The target is a bacterial acylphosphatase: MERLAVRFTGLVQGVGFRMTAQAVAKDLRLTGWVRNEADGSVLMHVQGPPEVLARCLEQIPRKTFGRVDNAQSSPLPVERDETGFEIRH

The starting binder is a nanobody, numbered sequentially along its chain: QVQLVESGGGLVQAGGSLRLSCAASGAPIILLTMTWFRQAPGKEREFVAAVSLGFGKTTYLPSVKGRFTISRDNAKNTVYLQMSSLKPEDTAVYYCGGSRNWGANSESSIAYWGQGTQVTVSS

Predicted complex (target, then binder):
């Protein structure tokens, strides 16, 4: 069980990116949230088994109507009792 | 703490093959961009190959494409560089690098380095 903060850059706001990220994460039974940032990036916190996280991060750029130019991750402490995957504003 | 340890370097004749290994600890390599760089005497460290987080894409220095293959074994938390058709120009210290940035193909984008392993290709 791992938790990551992932910051996506590119054409990622105003293109349904957060909805795509939520749909992918829910399908893979991952927990966390995704939010637009003032600098034009999208920040996601996502939690699950490492191989499922890798699959999630592979699928989001392929399924978005936008374009992911880059992403950077950081490890986070695991959140106990987290359920669901929400879009935050 | 992420640590990377290279092995498998040595002396080989031109046309020969070697497989380099990079054993990682402190993080699962499936969540990293894993890279190989090399540095010949008197030259800057240059990118050789990467396997990218997120896209699953491999990228190669053009002069090694078709001769070198980067791969990973997630169960052993180890990345490999299979080198074949080796040339004297491939002589260098080879470094394993790791990054949490998906576009890590420059020296400055690498967060974790191994100690290096010497590859010497004789003519």

All structures and effects on binding described here are computed predictions, not laboratory measurements.

What does G54A/N101H do to the binder? G54 in CDR2 grazes target E58, and N101 in CDR3 hydrogen-bonds to target N70. The pair is predicted to be very harmful. H101 keeps that bond and adds one to target Q72, while binder L31 loses contact with target P50. The larger ring may shift the binder, though either mutation could be responsible.

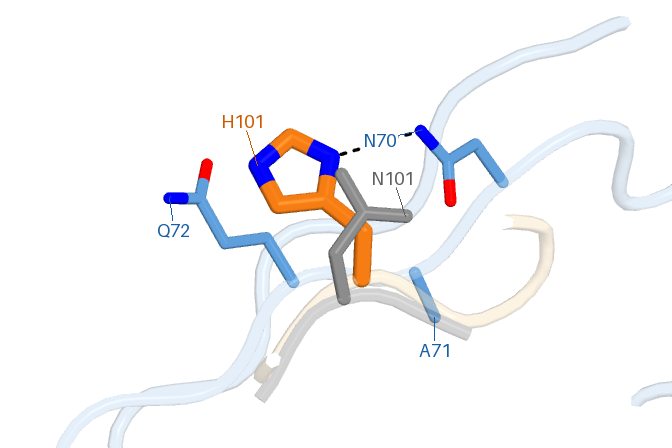
N101H beside target N70, A71 and Q72, with the old side chain gray, the new one orange and the target blue. Each close-up shows one of several predicted models, with close polar atoms joined by dashes; only those that persist from model to model count as bonds in the text.

How does L53M/G54N/F55H/W102R fare? Binder L53 and G54 brush the target, F55 rests on target P61, and W102 covers target L57, P61 and A71. The variant badly underperforms in silico, with no reliable pose. Placing a charge on that nonpolar patch is one plausible cause.

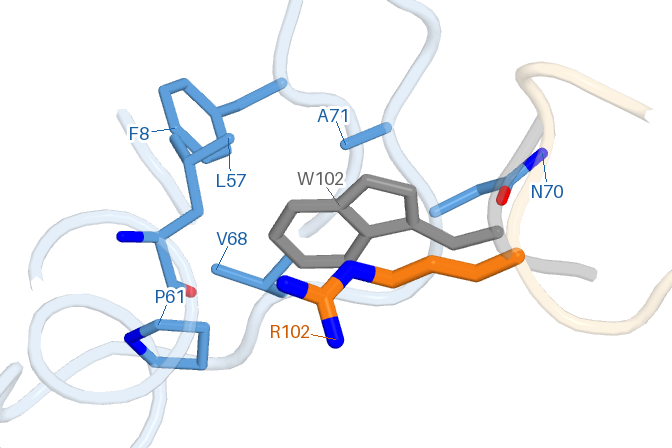
W102R overlaid on the parent's pose, near target L57, P61 and A71.

What about L31R/G54L? In CDR1, L31 lies against target E2, L4 and P50, while G54 hardly reaches the target. This trial is predicted to be severely harmful, and the binder's placement becomes uncertain. Arginine may suit target L4 and P50 poorly, or leucine may crowd the glycine's spot.

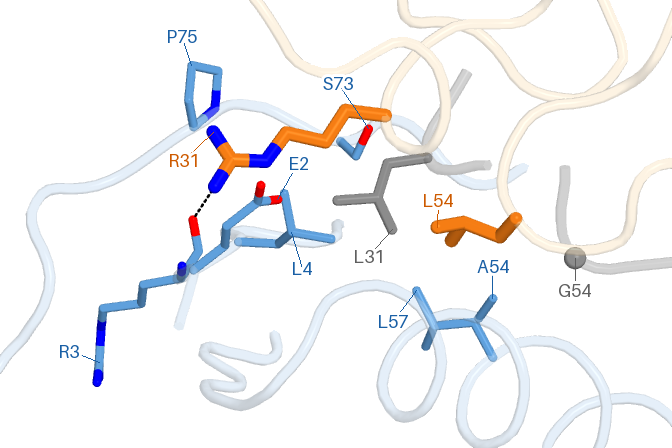
L31R/G54L with target E2, L4, A54 and L57.

Does L31R/G54F/R100T/W102M change the picture? Besides the same two sites, it alters R100 and W102, whose backbones hydrogen-bond to those of target S73 and A71. It falls far short of the parent in silico. No dependable pose emerges, so blame cannot be divided among the four mutations.

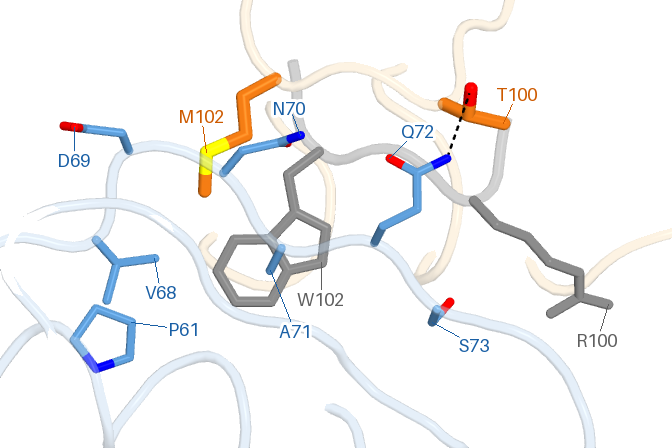
R100T/W102M along target N70, A71, Q72 and S73.

How does CDR2 take two acids, G54E/F55D? The old glycine sits near target E58, and the phenylalanine touches target P61. The predicted effect is strongly harmful, leaving no convincing pose. Repulsion from target E58 and the loss of a nonpolar contact are both possible reasons.

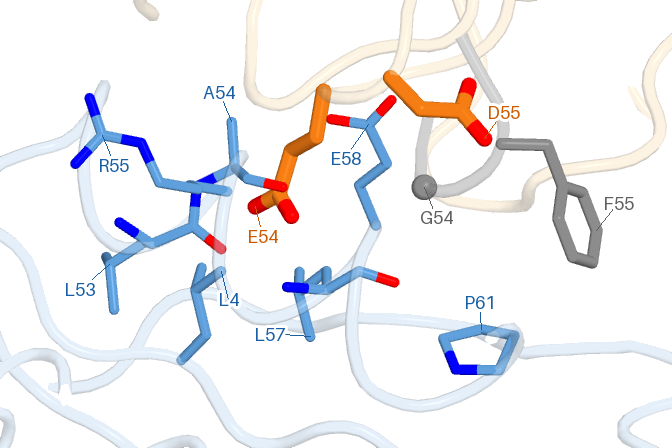
G54E/F55D superimposed on the parent's pose, near target L57, E58 and P61.

What happens with P28R/I30Y in CDR1? Both original residues touch target P50, and I30 also meets target E51 and A54. The variant underperforms by a wide margin in silico. R28 forms a salt bridge and Y30 a hydrogen bond with target E2, but binder L31 loses target E2 and P50. The new polar bonds may come at the expense of a snug fit.

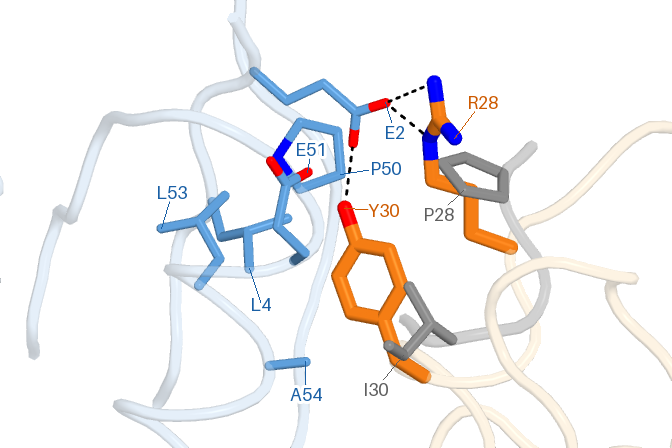
P28R/I30Y among target E2, P50, E51 and A54.

And P28L/N101Q? These replace the proline on target P50 and the asparagine bonded to target N70. Together they are predicted to be very harmful, with no trustworthy pose. Both trials that enlarge binder N101 have gone badly, hinting that length matters there, though neither changes it alone.

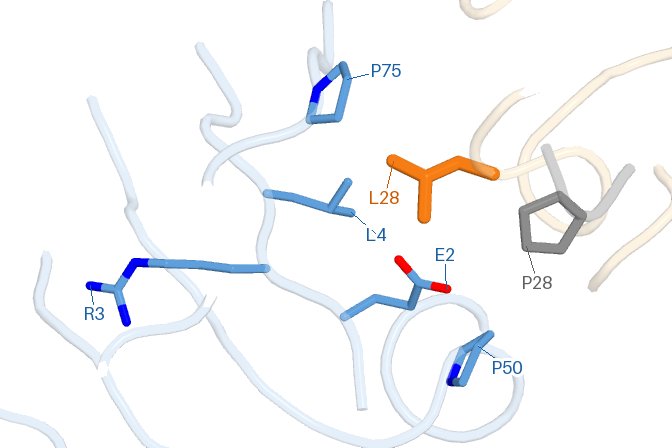
P28L near target E2, L4 and P50.

What does R100N/G103P do to CDR3? R100 leans on target S73 and P75, and the G103 backbone bonds to target N70. The pair is predicted to be harmless, about level with the parent, which is kept. N100 retains the backbone pairing with target S73. Binder positions 101 and 103 lose their bonds to target N70, but the W102 backbone gains one, perhaps compensating.

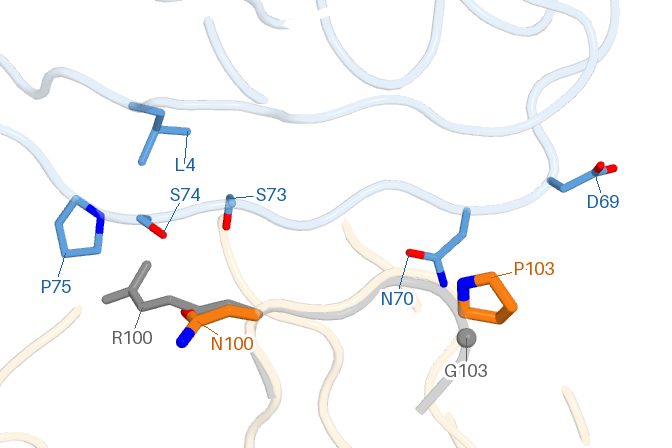
R100N/G103P beside target D69, N70, S73 and P75.

Where does K57T/W102L lead? Binder K57 has no lasting target contact, while W102 spans target L57, P61 and A71. This variant outperforms in silico and becomes the parent. L102 gives up target P61 but keeps the other two and the backbone bond, while binder L31 gains target L53 and A54. A smaller nonpolar side chain may let the binder settle closer, although K57T could contribute.

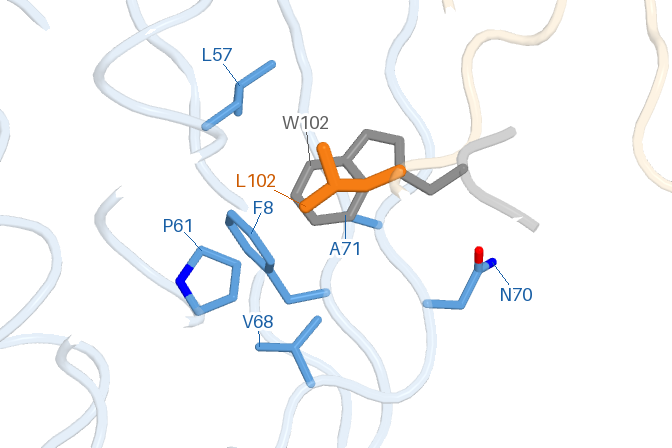
W102L with target L57, P61 and A71.

How does the new parent respond to I30K/L53N/R100H/L102M? Binder I30 and L53 touch the target helix around A54, while R100 and L102 line the strand at target S73 and A71. The set is predicted to be highly harmful, and the pose is unresolved. Turning two nonpolar helix contacts polar may be the problem.

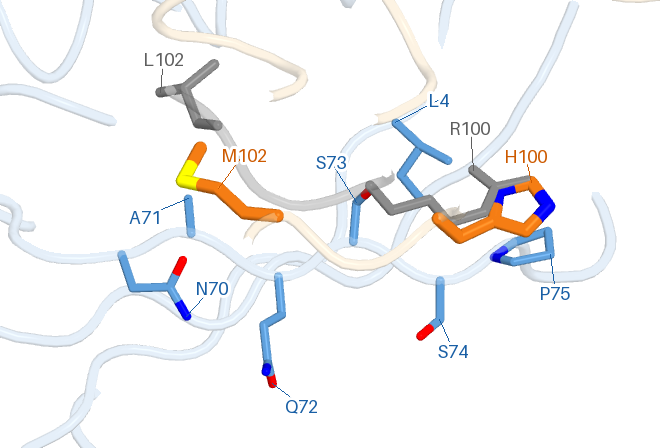
R100H/L102M along target A71, S73 and P75.

What comes of R100W/G103N? R100 touches target S73 and P75, whereas G103 now has no steady partner. The prediction is harmless, with no clear gain, so the parent stays. W100 preserves the arginine's contacts, N103 bonds to target N70 and the D69 backbone, and the L102 backbone also bonds to target N70. Binder F55 loses target R62, which may offset these additions.

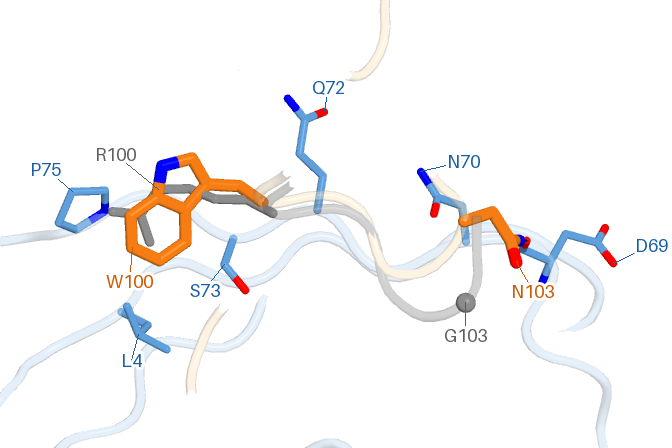
R100W/G103N beside target D69, N70, S73 and P75.

Does I30V/G54A make a difference? I30 touches target P50, E51 and A54, and G54 skims the same helix. The pair is predicted to be harmless, roughly matching the parent, and is not adopted. V30 holds only target P50, and the alanine makes glancing contact. Since G54A is tolerated here, N101H becomes the likelier culprit in the first trial.

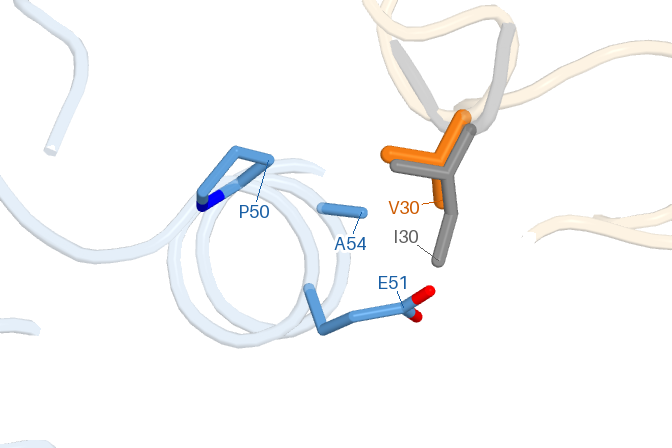
I30V near target P50, E51 and A54.

What about G54Y/L102D? G54 lies just off target A54 and E58, and L102 rests against target L57 and A71. In silico the variant underperforms drastically, with no credible pose. Aspartate would put a charge on the nonpolar patch, and tyrosine may not fit beside the helix.

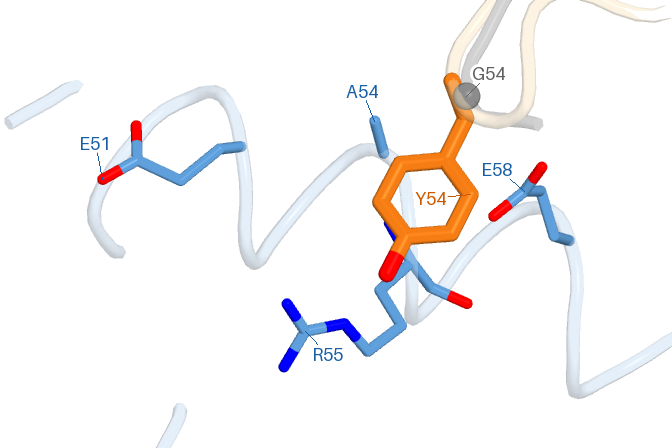
G54Y overlaid on the parent's pose, near target A54 and E58.

What if familiar mutations meet a new one, in I30V/R100W/G103N/A111N? I30 touches the target helix and R100 the strand, while G103 and A111 have no stable contacts. The combination is predicted to be helpful and is carried forward. The bonds to target D69 and N70 reappear, and N111 stays clear of the target. The contacts do not explain why this gains when R100W/G103N alone did not.

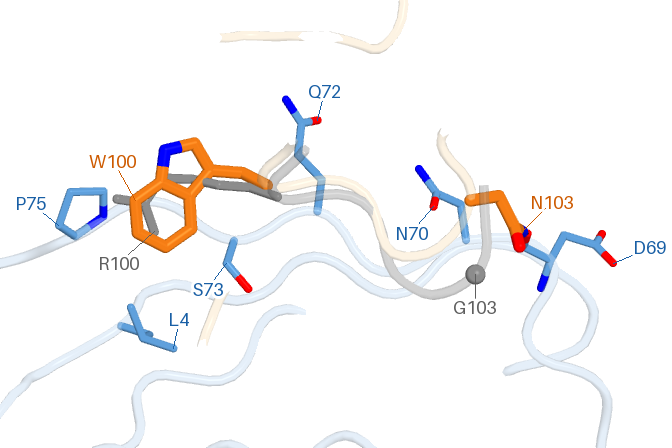
R100W/G103N with target D69, N70, S73 and P75.

How does P28S/L53P fare? Binder P28 sits on target P50, and binder L53 on target A54 and L57. The variant outperforms in silico and takes over as parent. Both positions largely withdraw from the target, while binder N103 now nestles against target N70. Proline may stiffen CDR2, or trimming these contacts may help CDR3 seat, but neither mutation is tested alone.

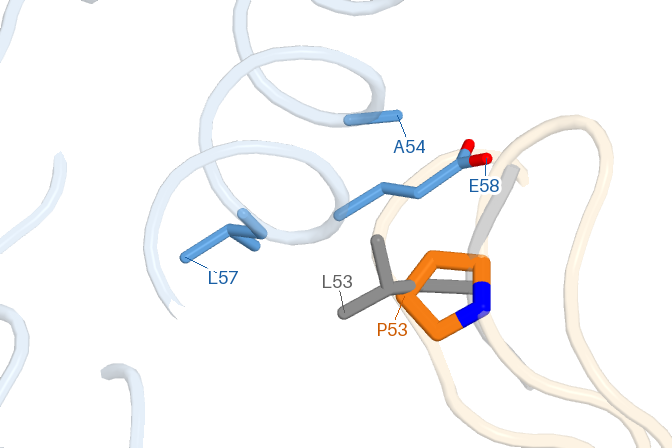
L53P near target A54, L57 and E58.

What does T57Y/N103G do? Binder T57 just reaches target R62, while N103 bonds to target D69 and N70. The pair is predicted to be harmful and is dropped. Y57 only brushes target E58, G103 makes neither bond, and binder L102 loses its bond to target N70. That thinner network is a likely cause, though T57Y may share the blame.

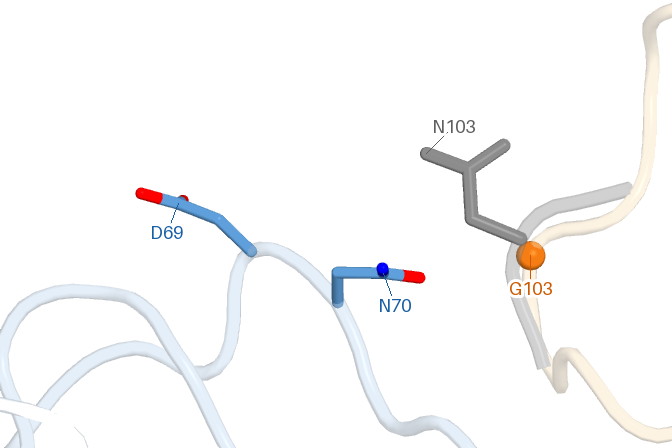
N103G beside target D69 and N70.

The best design overall carries P28S/I30V/L53P/K57T/R100W/W102L/G103N/A111N. It far outperforms the start in silico, with a confidently predicted interface.

Its sequence is: QVQLVESGGGLVQAGGSLRLSCAASGASIVLLTMTWFRQAPGKEREFVAAVSPGFGTTTYLPSVKGRFTISRDNAKNTVYLQMSSLKPEDTAVYYCGGSWNLNANSESSINYWGQGTQVTVSS

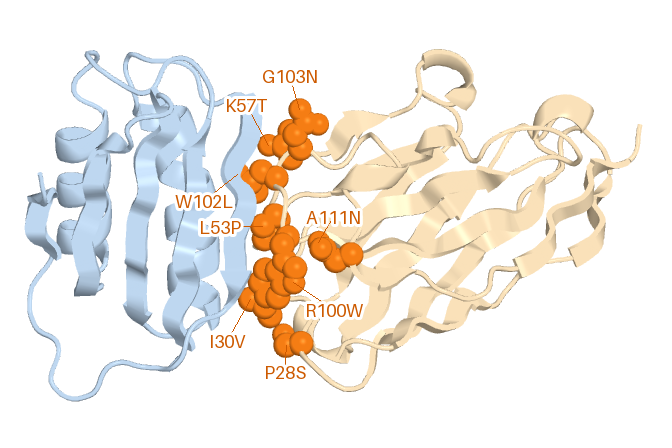
The final complex, with the target pale blue, the binder pale orange and side chains that differ from the start as orange spheres.

For this target, the predictions favor a CDR3 that runs along the strand from target D69 to P75, with binder positions 100 and 102 pairing backbone to backbone with target S73 and A71. Position 100 accepts arginine, asparagine or tryptophan, while 102 suits a nonpolar side chain, best leucine. Asparagines at binder 101 and 103 supply hydrogen bonds around target N70. In CDR1, the predictions favor valine or isoleucine at 30 and leucine at 31, covering target L4, P50 and the adjoining helix.

They disfavor charges at binder 30, 31, 55 and 102, longer side chains at 101, and anything larger than alanine at 54. Those warnings are tentative, since every trial changed several residues at once.